Scientist: The binder covers a patch of 5-hydroxyisourate hydrolase made up of an N-terminal helix, several strands and their adjoining loops.

The target sequence is: MSVLRLLHIQDHIDTKKSNSPDRRMAQSPLTTHILNTVQGVPAAHVAVSVFRLENKAWREIARGVTNIDGRCPGLLTSDTFVPGIYKMKFTTEEYWQSLKIASFYPYIEIVFNISDASQKYHIALLLSPFSYTTYRGS

The starting 64-residue minibinder is: QSLPMRRVMRAQRVVEENPNLSAQEIVEIIDYLYDIIEENPDDPDVVAKAREVREAAYEQLRRR

This is the structural model for those sequences.
Amino acid sequence: MSVLRLLHIQDHIDTKKSNSPDRRMAQSPLTTHILNTVQGVPAAHVAVSVFRLENKAWREIARGVTNIDGRCPGLLTSDTFVPGIYKMKFTTEEYWQSLKIASFYPYIEIVFNISDASQKYHIALLLSPFSYTTYRGS
Amino acid sequence: QSLPMRRVMRAQRVVEENPNLSAQEIVEIIDYLYDIIEENPDDPDVVAKAREVREAAYEQLRRR
């Protein structure tokens, strides 16, 4: 059982179900977090673009740059988030170049499907110079 | 302790009791703590403690 499941199961037990504002107001429905796993720090100042597939072509619908926490707050709003196929593009070569570290990927693109746009989606990117891992967080 | 503080202390226990967490597990803890900070911006004790635990998780990642 993953650590995240364990933490969230215990939260469920300790908290009441609620229609209260325990969730943060105005949270973006699509978020990301980039970690530099080689240096053990967030990957700050990485350019991020979001696209939605429309009529066999990618339409850019948002862009941002990761902050000092490796995140892009407010990248999308709920009124623009609909079911569909999305792509996030991360311009990671410039990031590694700024650290004077040789790297393999000129950029990283992660393509995913959103079937229920009323939920929140978190795309984590664990970044190394010659490999990466991505997963859907909660 | 408040509910948010209990959540932070639970994450701290996980970090302290599991010295061999995977990078993904560490990131999950960091994201969990980030959410607590965002949900409780006006509770300085919770924010300060969550940042402390988050840094400990980053330190475990750096030791790998």

How do they fit together?

Colleague: The structures and binding effects are all predictions, and may be mistaken. The binder's first two helices meet the target helix around V3, L7 and D11. Its second helix also crosses the strands at target H33, L35 and L126, while its third lies by target G40 and P42. Each step makes a substitution in the baseline, the best binder design so far.

Scientist: Would Y58->D be expected to raise or lower binding?

Colleague: Lower it sharply, most likely. Binder Y58, on the third helix, rests against target L35, G40, V41 and P42. With aspartate, no reliable bound arrangement emerges. A short, charged side chain is presumably a poor replacement for a ring on this nonpolar patch, so tyrosine stays.

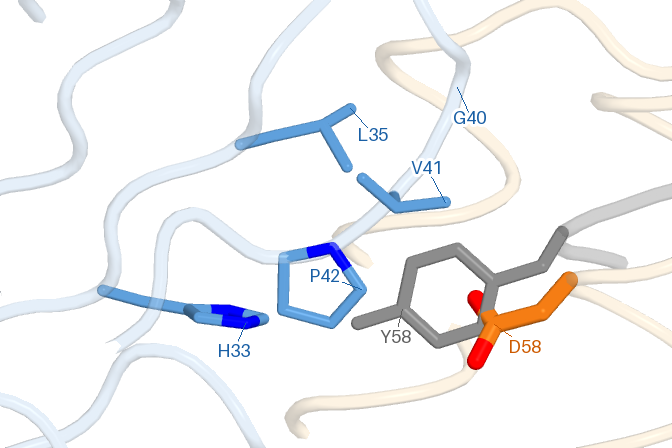
Y58->D beside target L35, G40, V41 and P42, with the old side chain gray, the new one orange and target residues blue. In every panel, a dashed line is a polar contact in that particular model; the description keeps to bonds found in a majority of the models.

Scientist: Is binding lost with E28->Y?

Colleague: No, it's predicted to be preserved. This second-helix glutamate touches target L4 and Y135; tyrosine keeps L4 and hydrogen-bonds to target H8. Binder Q24 also gains a backbone hydrogen bond to target Y135, and binder D35 a salt bridge to target R71. The new contacts bring no clear advantage, so the baseline stands.

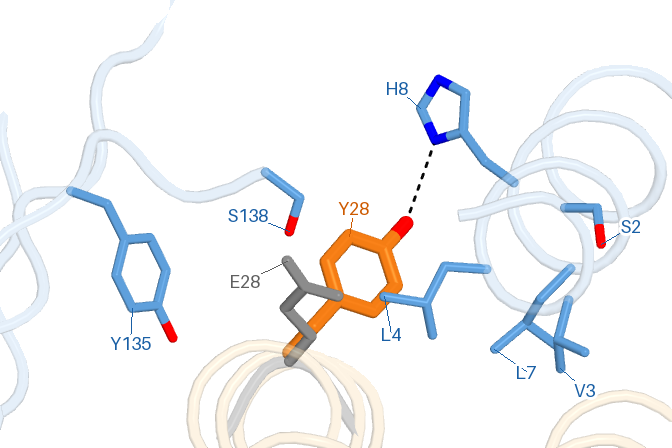
E28->Y with target L4, H8 and Y135.

Scientist: After E38->Y, how well does the design bind?

Colleague: Probably far less well. Binder E38, on the second helix, has no stable partner on the target. Tyrosine leans against target Q27 and hydrogen-bonds to it, while binder D31 loses its packing against target H33. These changes hardly explain so large a decline. Glutamate stays.

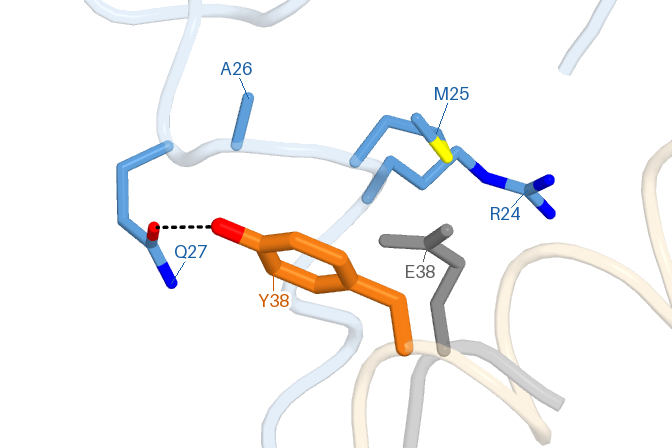
E38->Y with target R24, M25, A26 and Q27.

Scientist: Relative to the baseline, should Y58->A strengthen or weaken binding?

Colleague: Weaken it greatly, by prediction. The binder again has no dependable placement. Alanine carries no charge, so the likely problem it shares with aspartate is the missing ring over target L35 and P42. It is not kept.

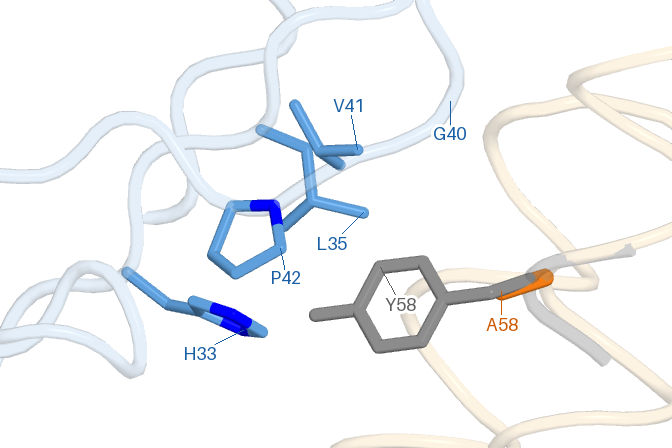
Y58->A laid onto the earlier design's pose, with target L35, G40, V41 and P42.

Scientist: Does I30->M cost any binding?

Colleague: Yes, predicted binding declines. Binder I30, on the second helix, only grazes target H33, L35 and R71. Methionine settles against H33, but binder E28, D31 and Y34 lose their packing with target Y135, H33 and D69, respectively. The longer side chain may crowd this spot, and the baseline is unchanged.

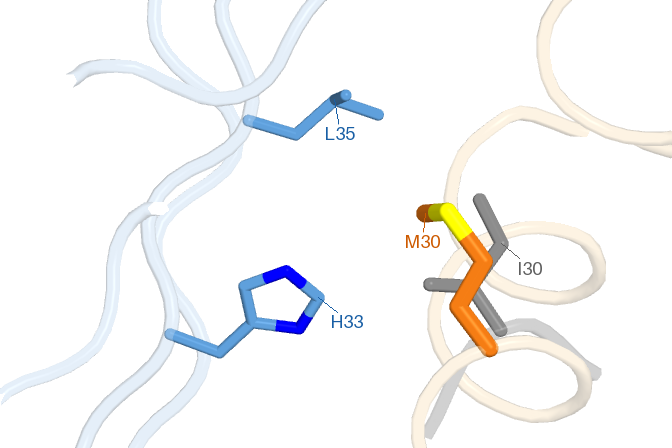
I30->M with target H33 and L35.

Scientist: How does binding look after I30->A?

Colleague: Probably better than before. Alanine just brushes target H33 and R71. Binder V27 now reaches target H33, binder R54 forms a salt bridge with target D69, and binder Q24 gains a backbone hydrogen bond to target Y135. The packing lost with methionine is lost here too, so those losses alone cannot explain that decline. A small side chain plausibly lets its neighbors settle closer. A30 enters the baseline.

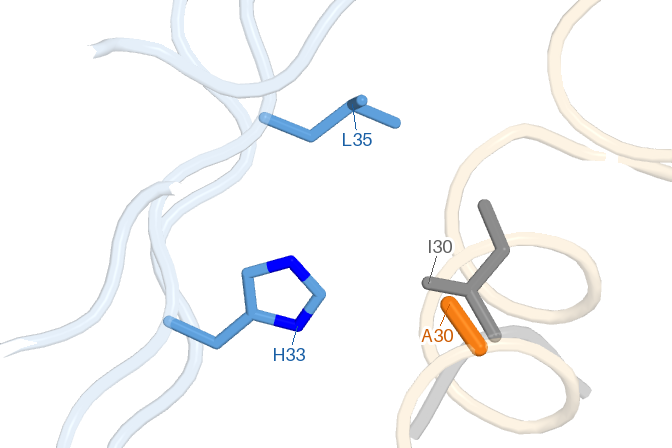
I30->A with target H33 and L35.

Scientist: Would L3->E be expected to raise or lower binding?

Colleague: Neither; it would likely change little. In this baseline, the first-helix leucine only skims target D14, and glutamate similarly skims target T15. The position seems too peripheral for this change to matter. Leucine remains.

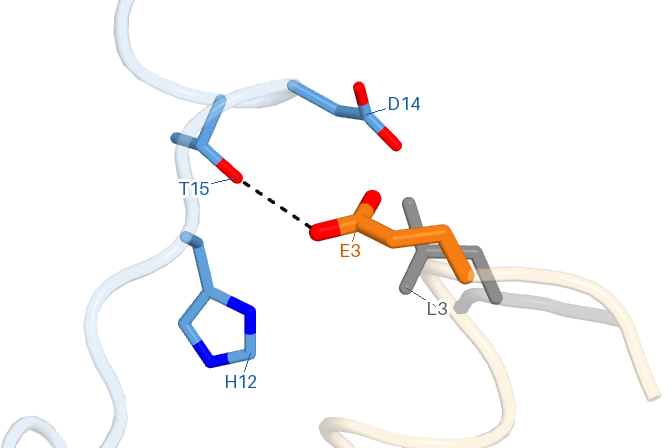
L3->E with target H12, D14 and T15.

Scientist: Is binding lost with N20->D?

Colleague: No, it's expected to hold. This binder loop position makes no lasting contact with the target as either residue, so the added charge probably has little to act on. The substitution is not carried forward.

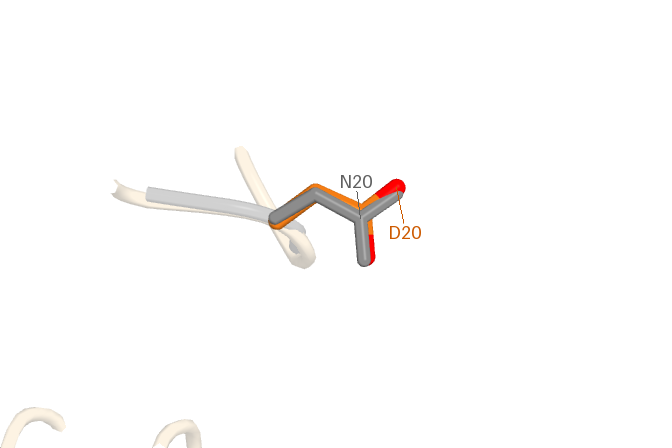
N20->D, with no target residue close enough to be drawn.

Scientist: After A11->T, how well does it bind?

Colleague: Probably about as well as before. On the first helix, threonine turns alanine's glancing contact with target L7 into fuller packing, but binder R10 loses its salt bridge to target D11. The two effects may cancel, and alanine stays.

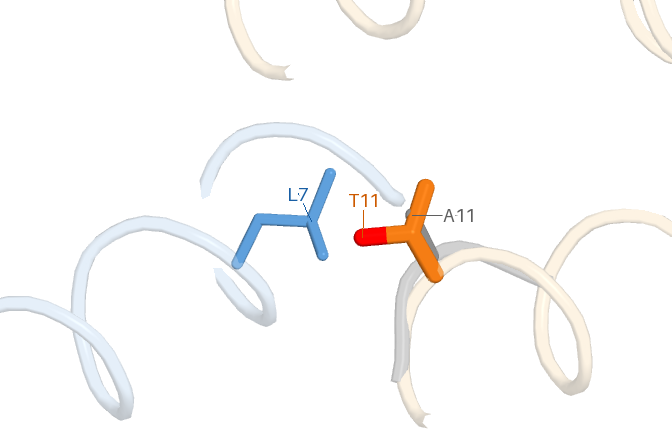
A11->T with target L7.

Scientist: Would I26->F move binding up or down?

Colleague: Far down, most likely. The second-helix isoleucine scarcely reaches target L35, whereas phenylalanine presses against it. Binder Y58 then picks up target V41 but loses its packing with L35 and the hydrogen bond it makes to target H33 in this baseline. The new ring appears to displace a more valuable one, so isoleucine is retained.

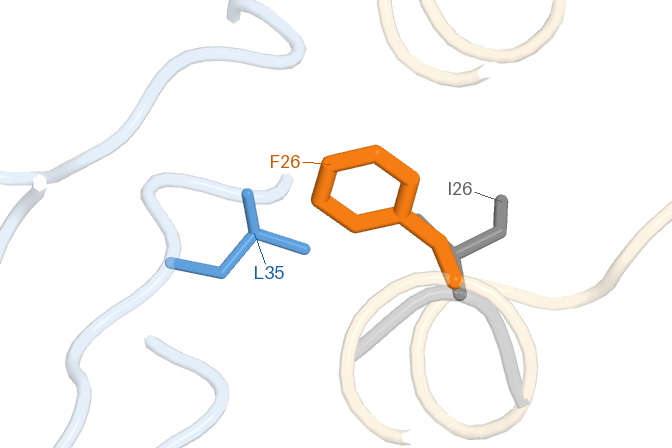
I26->F with target L35.

Scientist: Does L21->N cost any binding?

Colleague: No, predicted binding is about the same. This loop leucine has no consistent target contact, and asparagine only brushes target V3, presumably too lightly to matter. The baseline stands.

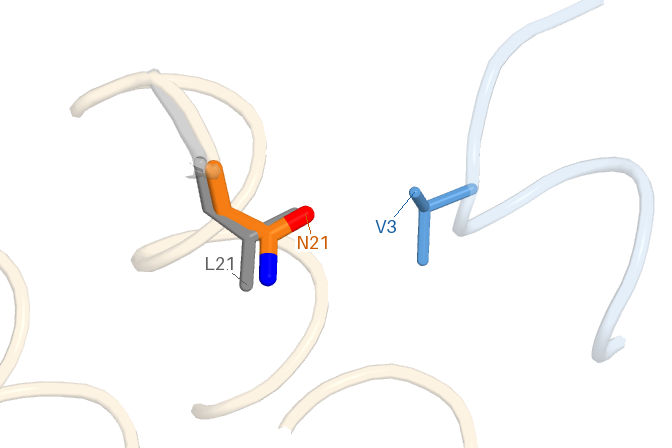
L21->N with target V3.

Scientist: How well does the design bind with Y32->F?

Colleague: Probably much as before. On the second helix, tyrosine lies against target L7, H8 and D11 and hydrogen-bonds to D11. Phenylalanine lacks the hydroxyl, losing that bond and the H8 contact, and binder R7 stops packing against target D11. The ring still covers L7 and D11, which suggests the hydroxyl is dispensable. With no clear gain, tyrosine stays.

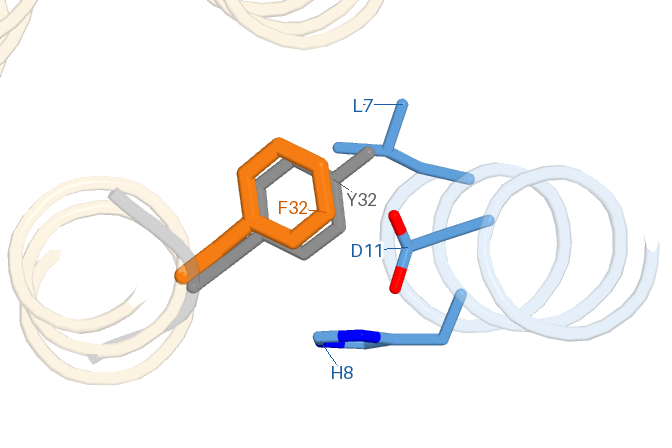
Y32->F with target L7, H8 and D11.

Scientist: Should A23->L raise or lower binding?

Colleague: Lower it, most likely. Early in the second helix, alanine sits lightly against target L35, T37 and L126. Leucine packs against T37, and binder Y34 regains target D69, but the backbone hydrogen bond between binder Q24 and target Y135 disappears. The extra bulk may shift this end of the helix. Alanine is kept.

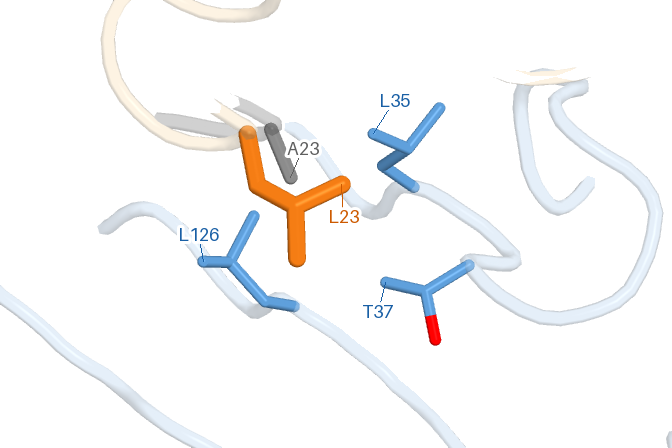
A23->L with target L35, T37 and L126.

Scientist: Is binding lost with V27->M?

Colleague: No, a large gain is predicted. This second-helix valine contacts target H33, L35 and L126. Methionine keeps them all and extends to target I34 and A124. Its long, flexible, nonpolar side chain probably fits the strand surface more fully than short, branched valine. Binder Q24 loses its backbone hydrogen bond to target Y135 here too, so that bond seems inessential. M27 joins A30 in the baseline.

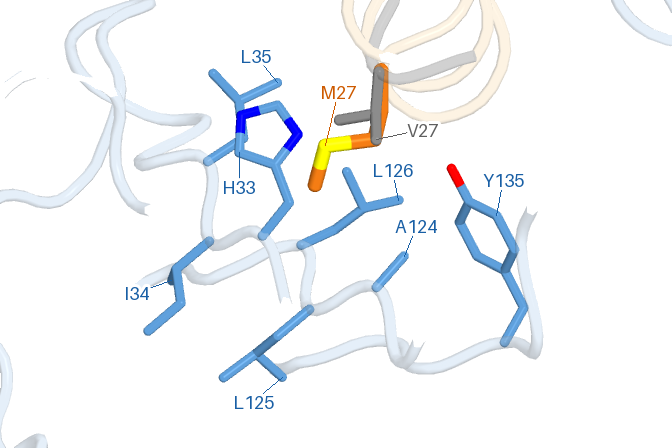
V27->M with target H33, I34, L35, A124 and L126.

Scientist: After D35->T, how well does it bind?

Colleague: Probably about as well as the baseline. The second-helix aspartate only grazes target S138, and threonine has no regular partner. Binder A23 also loses its packing with target L126, apparently at little cost. Aspartate remains.

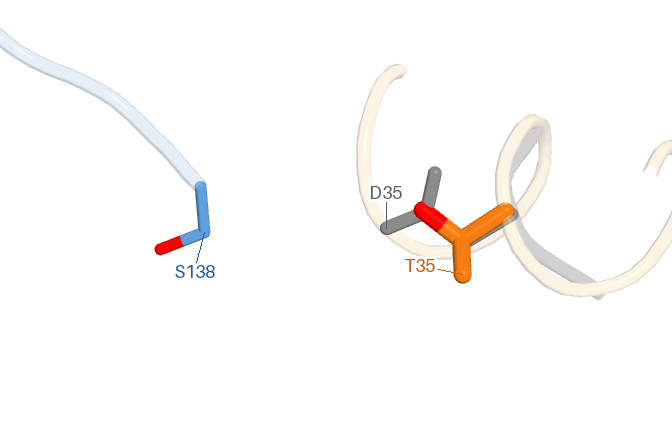
D35->T with target S138.

Scientist: Would Y58->W be expected to strengthen or weaken binding?

Colleague: Weaken it greatly, most likely. Tryptophan keeps tyrosine's contacts with target L35 and P42 and adds packing against target H33, so the contacts alone don't explain the drop. Taken with aspartate and alanine, it suggests that tyrosine's particular shape, or its hydroxyl, matters. Tyrosine stays.

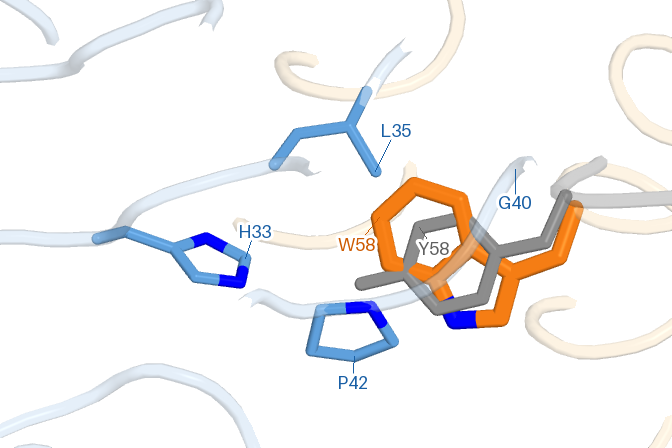
Y58->W with target H33, L35, G40 and P42.

Scientist: Does L61->V cost any binding?

Colleague: Yes, binding is predicted to decline. This third-helix leucine touches target L35 and G40; valine keeps G40 but trades L35 for target T37. Binder R62 gains a hydrogen bond to the backbone of target Q39, while binder M27 loses target A124. The shorter side chain may leave the nonpolar patch less well covered. Leucine is retained.

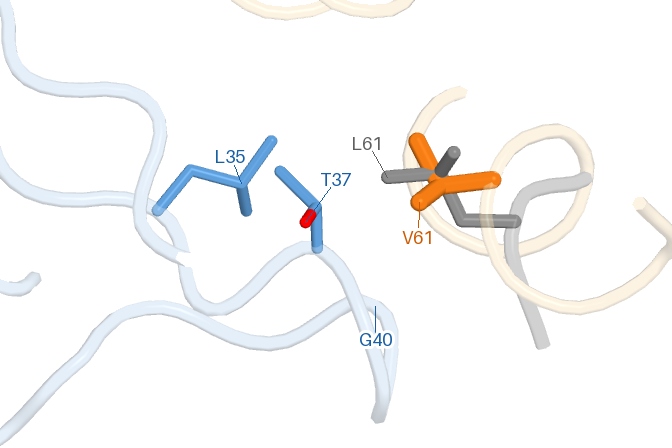
L61->V with target L35, T37 and G40.

Scientist: Which design comes out best overall?

Colleague: The one carrying I30->A and V27->M, which is predicted to bind far better than the start and has a confidently modelled interface.

Its sequence is: QSLPMRRVMRAQRVVEENPNLSAQEIMEIADYLYDIIEENPDDPDVVAKAREVREAAYEQLRRR

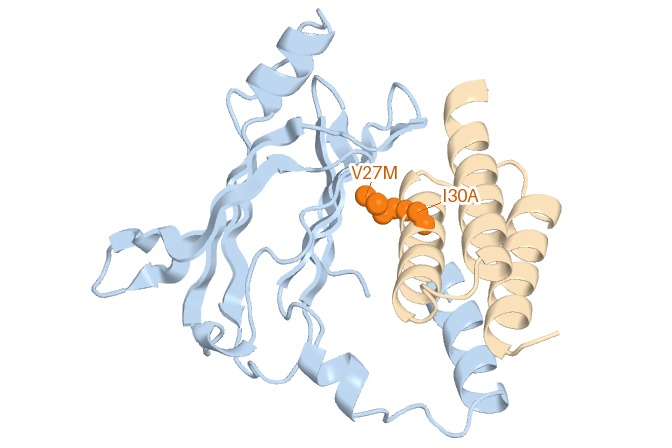
The whole final complex, with the target pale blue, the binder pale orange and the changed side chains, A30 and M27, as orange spheres.

Scientist: So what does this target want from a binder?

Colleague: The predictions favor closely fitted, largely nonpolar cover around target L35. On the binder, that means flexible methionine at 27 reaching across the strands, tyrosine at 58 against target L35 and P42, and leucine at 61 against target L35 and G40. Small residues at binder positions 23 and 30 seem to leave room for that fit.

Around this center, binder D31 hydrogen-bonds to target H33 and H122 and pairs with target R71, while binder R54 pairs with target D69. Along the target helix, binder R7 and R10 form salt bridges with target D11, and binder V14 and I29 cover target V3. No step tests those binder positions directly. At binder position 32, either tyrosine or phenylalanine serves.

The predictions argue against extra bulk at binder positions 23, 26 and 30, valine at 61, tyrosine at 38, and aspartate, alanine or tryptophan at 58. Several of these make a new contact yet lower predicted binding, so an added contact is best judged alongside what happens to its neighbors.